The starting design is a 66-residue minibinder that rests its second and third helices against a mostly helical patch of its target, a bacterial tetratricopeptide repeat protein.

Target: MPQKSSPKKKMSPAEQRELDVQIGFVEGLVRRDPGYVDALQLLGDNYTRRGRYNEGLEVDERLAQLEPQNALVFYNLACSYSLTDQFDRAVRALKKAIKLGYRDFNWLTKDPDLRKLRKHPSFQDIAETVRQLKNGQA

Starting design: SREELEKEVEKQKEFLREKLKKGEISEEVVDLLIALLAWFVEQGGSPEDVREFVRQILEAAKEEAQ

In silico complex, binder last:
Amino acid sequence: MPQKSSPKKKMSPAEQRELDVQIGFVEGLVRRDPGYVDALQLLGDNYTRRGRYNEGLEVDERLAQLEPQNALVFYNLACSYSLTDQFDRAVRALKKAIKLGYRDFNWLTKDPDLRKLRKHPSFQDIAETVRQLKNGQA
Amino acid sequence: SREELEKEVEKQKEFLREKLKKGEISEEVVDLLIALLAWFVEQGGSPEDVREFVRQILEAAKEEAQ
């Protein structure tokens, strides 16, 4: 399942322009079909790569409404909440993702989008849940 | 699998280049679609998702020409 990422390094002006062209095109696809999940997923990834975190959050909230049983959607929603400093909401979304079956815990501990969340005290519940699942059938 | 997805992406690139040769789409559309198809390989989507995405993009391009 696809996982969004934020930029890990500065983009050149040319890379920014190319990404902005892609965003504009995919925005058009979403206007044509607001329930097109693949286009929404791409749009959310593009917004996050571009550093447009509030717009990425709006897309991830829409995806959570359209696919309420999709663990990766809630993982990405947690990332967007972390990137927008909404840590209590990020924890709730991440708990939902894990409840729905998200298990890529190696990535969860490395994902730059969750860096701020991992430093927040509310993350301790998630950290304990991950330890238990890694060590056995919690 | 990753291999199946990569093979489907290459099939779709070939399909798009044939449409370009026939003049059915512009080089700019082909370049954009190829960049977006790289996203599918990176994300690990299904071959069916790739085929549907290309279909949706081509339909959008056709409607814009009208």

The binder's Leu32, Leu36, Trp39, Phe53 and Ile57 cover a hydrophobic surface formed by target Phe25, Leu29, Tyr36 and Leu42. At the margins, binder Glu63 makes a salt bridge with target Arg32, and binder Asp49 lies near the similarly charged target Asp38. All structures and changes in binding described here are computed predictions, not experimental observations.

## Glutamine 43 to aspartate

Binder Gln43, in the second helix, rests against target Pro2. What happens when it becomes aspartate?

The design ranks far worse than the start, and no reliable placement on the target emerges. The added negative charge may be unwelcome near target Asp45.

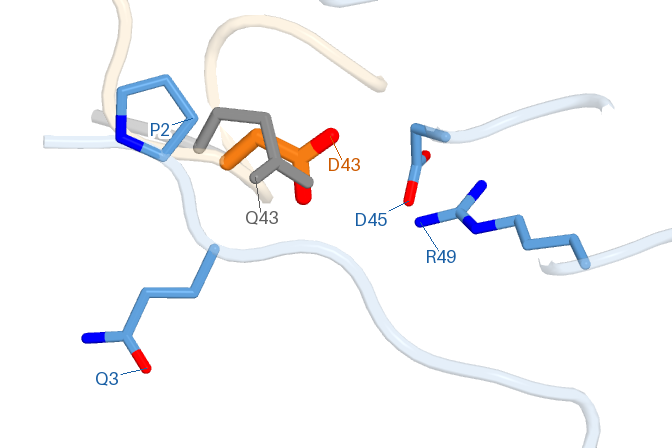
Glutamine 43 to aspartate, overlaid on the earlier pose, with the old side chain gray, the new one orange, and target Pro2, Gln3, Asp45 and Arg49 blue. Only one of the repeated predictions is pictured each time, with dashes for its possible hydrogen bonds; some don't hold up in repeat predictions, and the text doesn't count them.

## Alanine 60 to glutamine

In the binder's third helix, Ala60 only grazes target Leu29 and Arg32. How does glutamine fare here?

It ranks far better, and the substitution is kept. Gln60 lies against target Phe25, Gly28 and Leu29 and hydrogen-bonds to Arg32, probably filling space that alanine leaves empty. Binder Glu63 and Glu64 also settle against target Arg32 and Phe25 respectively, while binder Trp39 loses its hydrogen bond to target Asp45.

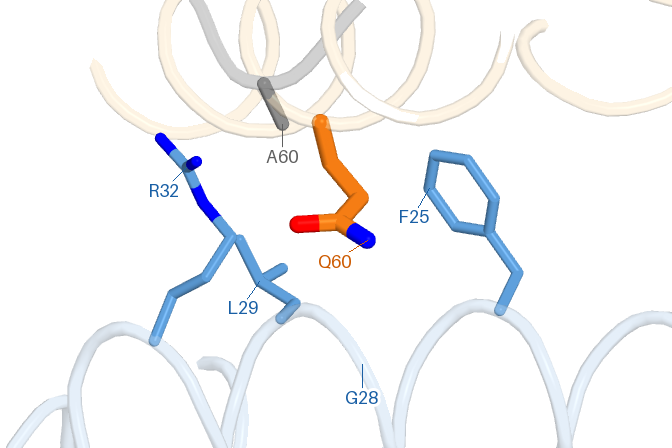
Alanine 60 to glutamine, with target Phe25, Gly28, Leu29 and Arg32.

## Glutamate 64 to threonine

Binder Glu64, in the third helix, now leans on target Phe25. What does threonine do in its place?

The result ranks far worse than the best design so far. Thr64 hardly reaches the ring, binder Leu32 loses target Val21, and binder Gln60 loses its hydrogen bond to target Arg32. Threonine is probably too short, and its branched shape suits helices poorly.

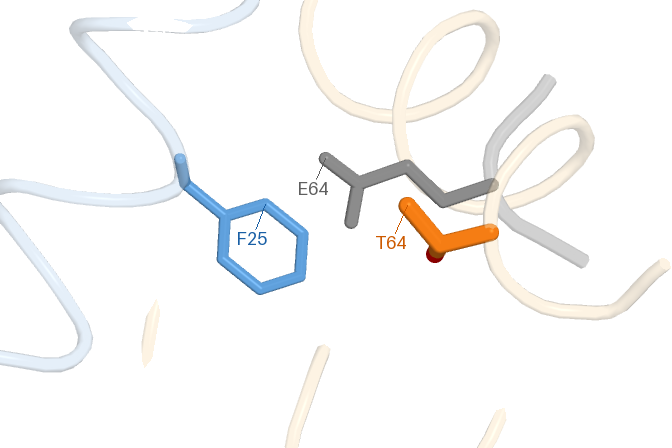
Glutamate 64 to threonine, beside target Phe25.

## Leucine 33 to methionine

Binder Leu33 meets target Phe25 from the second helix. What if it becomes methionine?

This design ranks worse. Met33 keeps no consistent contact with the target, and binder Gln60 and Glu63 each lose an interaction with target Arg32. Although also hydrophobic, flexible methionine may sit less snugly than leucine.

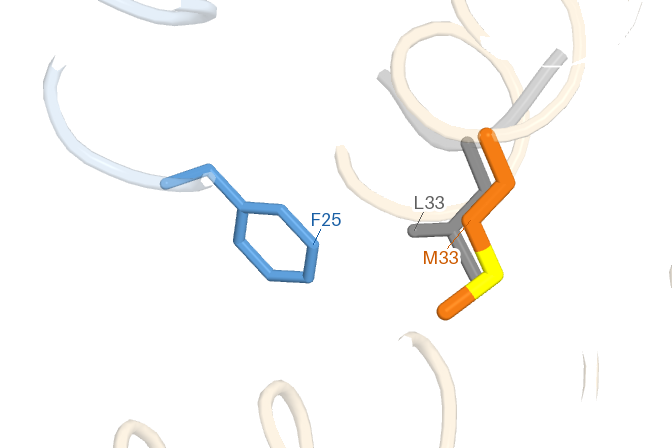
Leucine 33 to methionine, beside target Phe25.

## Tryptophan 39 to tyrosine

Trp39, in the binder's second helix, contacts target Leu42 and Arg49. How does tyrosine compare?

Tyrosine ranks far worse. It touches target Leu42 and Asp45, but binder Leu32 and Leu33 lose target Val21 and Phe25 respectively, and binder Gln60 loses its hydrogen bond. The larger tryptophan ring may help seat the whole helix.

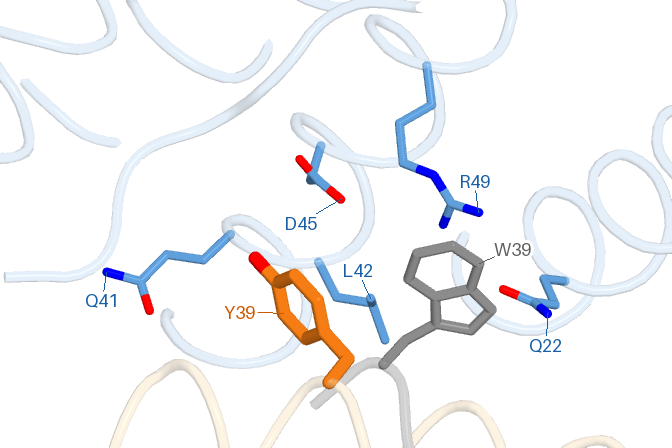
Tryptophan 39 to tyrosine, with target Gln22, Gln41, Leu42, Asp45 and Arg49.

## Leucine 32 to tyrosine

From the second helix, binder Leu32 nestles among target Val21, Gln22 and Phe25. What follows from putting tyrosine there?

The design ranks far worse, and its position on the target is uncertain. A bulky ring with a polar tip probably fits poorly in the space leucine occupies.

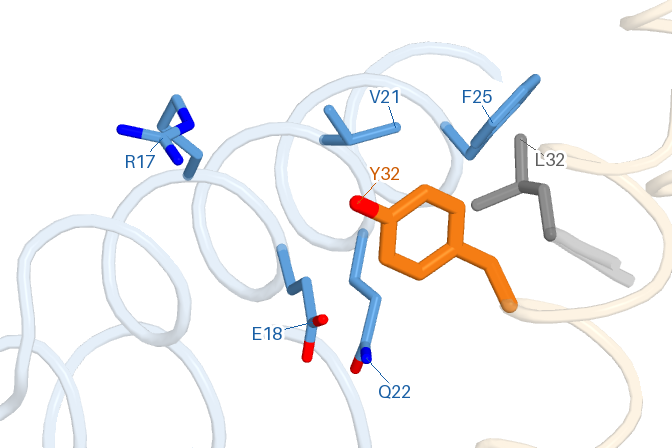
Leucine 32 to tyrosine, with target Arg17, Glu18, Val21, Gln22 and Phe25.

## Isoleucine 57 to glycine

Binder Ile57, in the third helix, contacts target Phe25. What happens with glycine instead?

It ranks better and joins Gln60 in the best design so far. Gly57 only skims target Phe25 and Leu29, but binder Leu36 gains target Leu42 and binder Phe53 gains target Leu29. Binder Gln60 loses its hydrogen bond, and binder Ala61 eases off target Phe25. Glycine usually destabilizes helices, but here the freed space may let neighboring side chains fit better.

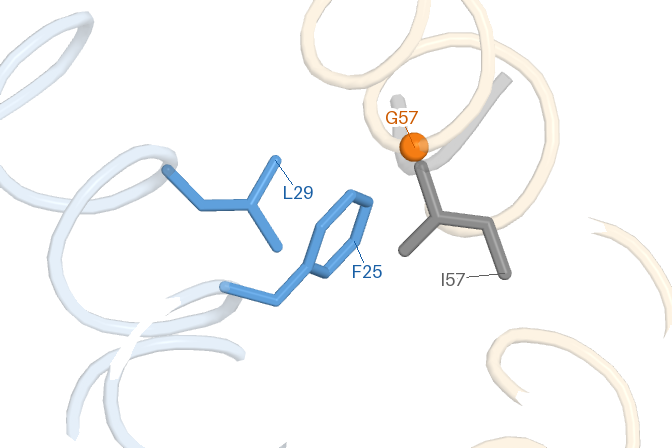
Isoleucine 57 to glycine, with target Phe25 and Leu29.

## Alanine 61 to methionine

One helical turn along, binder Ala61 now just brushes target Phe25. How does methionine do?

The design ranks worse. Met61 makes fuller contact with that ring, and nothing is lost elsewhere, so the contacts do not explain the result.

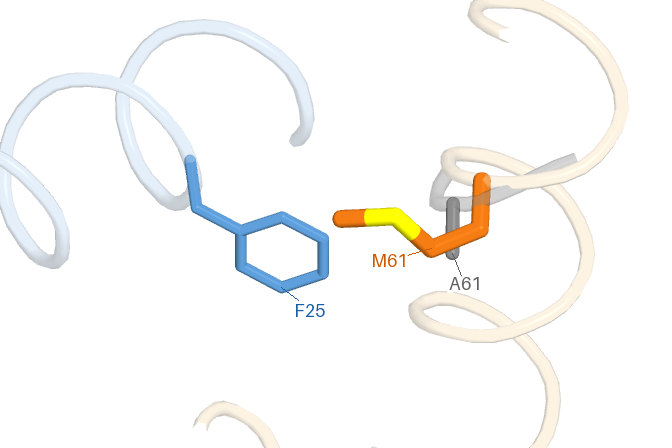
Alanine 61 to methionine, beside target Phe25.

## Glycine 57 to phenylalanine

Binder Gly57 makes only faint contact with target Phe25 and Leu29. What does phenylalanine bring?

A worse ranking follows. Phe57 meets target Phe25, and binder Gln60 hydrogen-bonds to the target backbone at Phe25 and Leu29, but binder Leu33 and Leu36 both lose Phe25. Since glycine outranks isoleucine too, bulk here probably obstructs the surrounding fit.

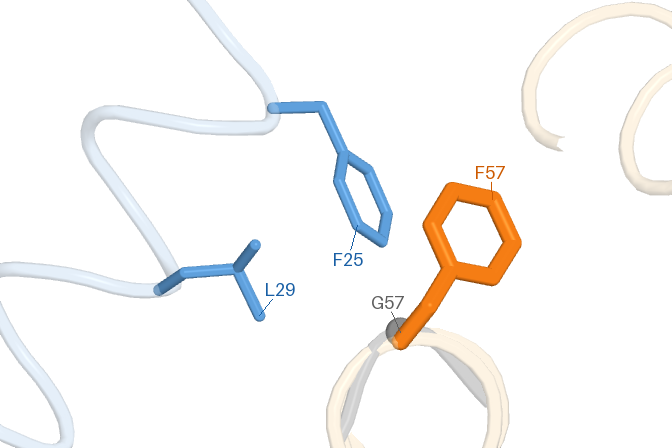
Glycine 57 to phenylalanine, with target Phe25 and Leu29.

## Leucine 33 to arginine

In the best design so far, binder Leu33 still lies against target Phe25. What if arginine replaces it?

Arginine ranks far worse, leaving no dependable model of the complex. Taken with the methionine result, this suggests a preference for a compact hydrophobic side chain, with charge a further burden.

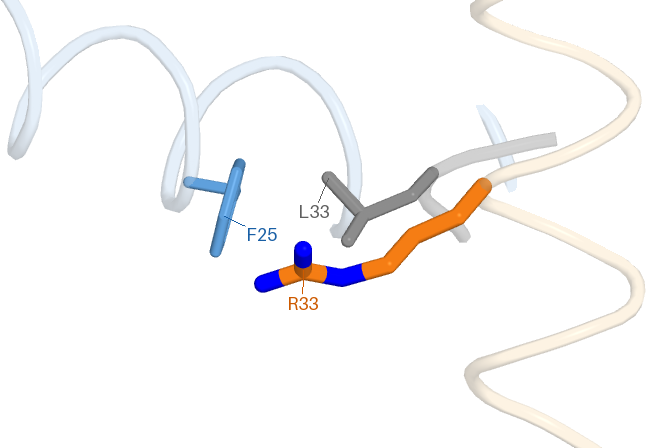
Leucine 33 to arginine, overlaid on the earlier pose beside target Phe25.

## Phenylalanine 53 to alanine

Binder Phe53, in the third helix, contacts target Leu29 and Leu42 and has a backbone hydrogen bond with target Tyr36. How does the design respond to alanine?

It ranks far worse. Ala53 merely grazes target Tyr36, and binder Leu36 loses target Gln22, Phe25 and Val26. Removing the ring probably leaves a hollow that unsettles the hydrophobic center.

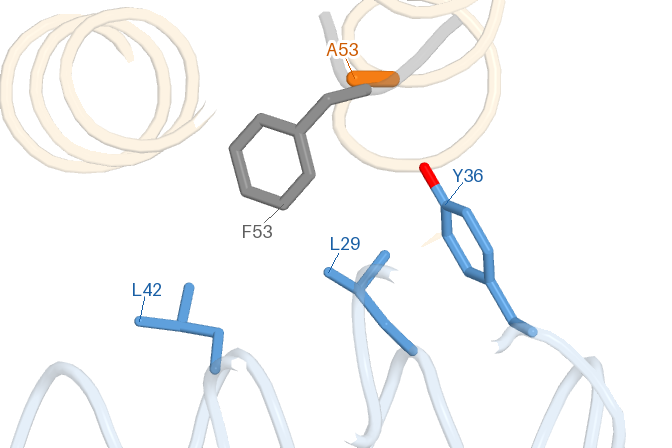
Phenylalanine 53 to alanine, with target Leu29, Tyr36 and Leu42.

## Glutamate 64 to methionine

Binder Glu64 rests on target Phe25. What difference does methionine make?

The ranking is about the same, so glutamate stays. Met64 touches the same ring. Set beside the threonine result, this suggests that a long side chain matters more here than a charge.

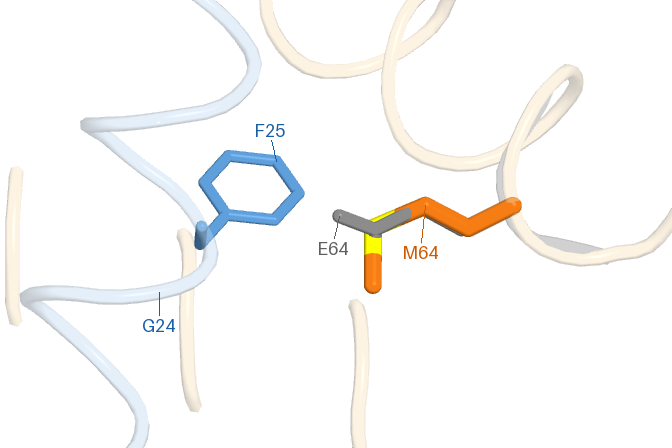
Glutamate 64 to methionine, with target Gly24 and Phe25.

## Phenylalanine 53 to tyrosine

The ring of binder Phe53 sits against target Leu29 and Leu42. What happens when tyrosine adds a hydroxyl?

The design ranks far worse and cannot be placed on the target with confidence. The hydroxyl may crowd these leucines or be buried without a hydrogen-bond partner.

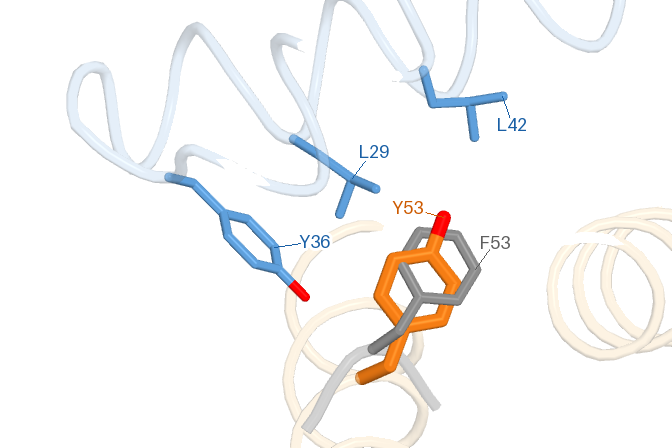
Phenylalanine 53 to tyrosine, with target Leu29, Tyr36 and Leu42.

## Phenylalanine 53 to lysine

How does lysine fare in place of binder Phe53, against those same target leucines?

It too ranks far worse, with no trustworthy bound arrangement. Although target Asp38 is nearby, a flexible, charged chain is probably a poor replacement for a nonpolar ring on this surface.

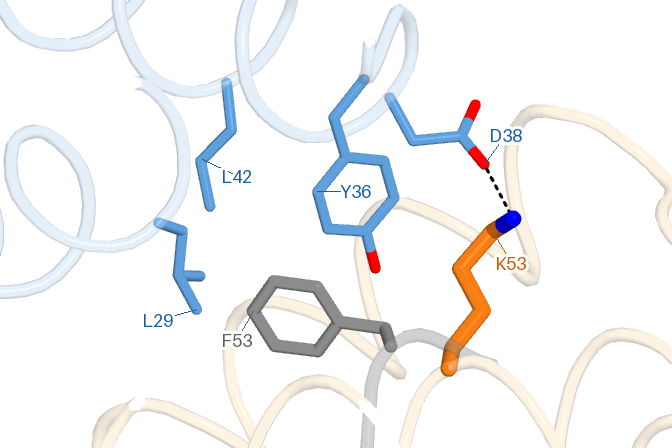
Phenylalanine 53 to lysine, with target Leu29, Tyr36, Asp38 and Leu42.

## Glutamate 59 to glutamine

Glu59, in the binder's third helix, scarcely reaches target Arg32. What is the effect of neutral glutamine?

The ranking is essentially unchanged, and glutamate is retained. Gln59 makes closer contact with the arginine, which may count for little or may offset a lost charge attraction.

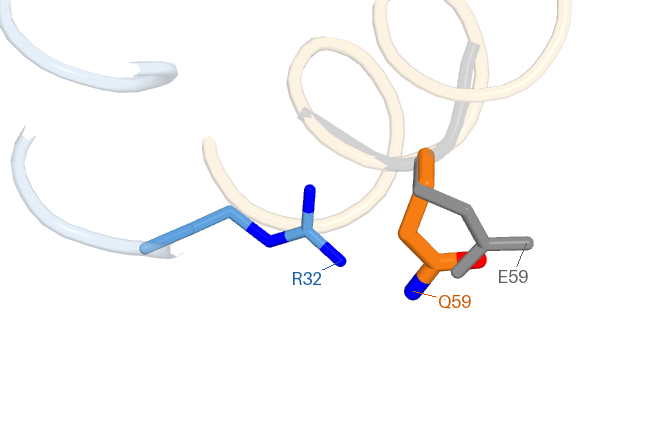
Glutamate 59 to glutamine, beside target Arg32.

## Glycine 45 to lysine

Binder Gly45, in the loop between the second and third helices, has no lasting contact with the target. What does lysine do there?

This design ranks better, and the substitution is kept. Lys45 lies along target Asp38, forms a salt bridge with it and hydrogen-bonds to target Gln41, though binder Phe53 loses target Leu42. The new polar contacts probably account for the gain, and the positive charge may also ease repulsion between binder Asp49 and target Asp38.

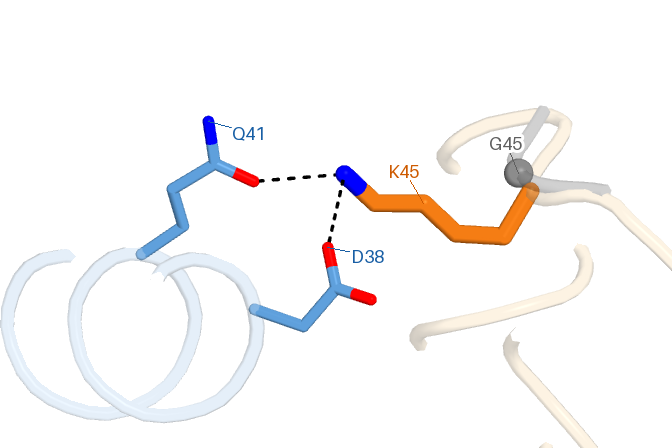
Glycine 45 to lysine, with target Asp38 and Gln41.

## What does this target want from a binder?

The best design overall combines alanine 60 to glutamine, isoleucine 57 to glycine and glycine 45 to lysine. It ranks far better than the start, and its interface is predicted with confidence.

Final design: SREELEKEVEKQKEFLREKLKKGEISEEVVDLLIALLAWFVEQGKSPEDVREFVRQGLEQAKEEAQ

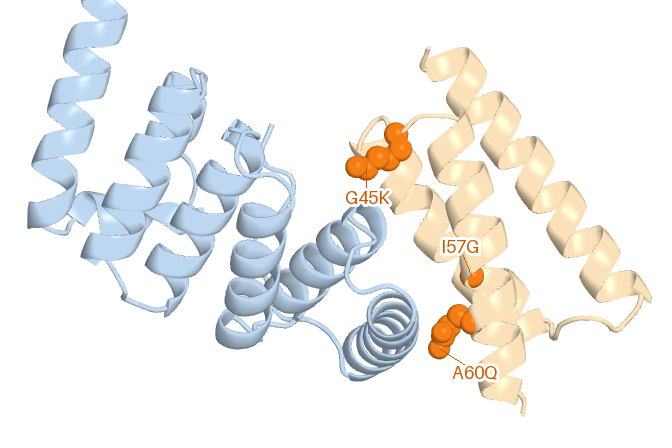
The final complex, with the target pale blue, the binder pale orange and the side chains that differ from the start as orange spheres.

The predictions favor a closely fitted hydrophobic center: binder Leu32, Leu33 and Leu36 around target Phe25, binder Phe53 against target Leu29, and binder Trp39 against target Gln41 and Leu42. Along the binder's third helix, they favor small residues at 57 and 61, glutamine at 60, and a long side chain such as glutamate or methionine at 64. At the rim, the favored design pairs opposite charges, binder Lys45 with target Asp38 and binder Glu63 with target Arg32.

The predictions argue against aspartate at binder position 43, threonine at 64, and bulk at 57 or 61. They also disfavor charge at 33 or 53, tyrosine at 32, and removing the ring at 53. Even similar residues, such as methionine at 33 or tyrosine at 39 or 53, rank below the originals, which suggests that exact shape matters at the center as well as hydrophobic character.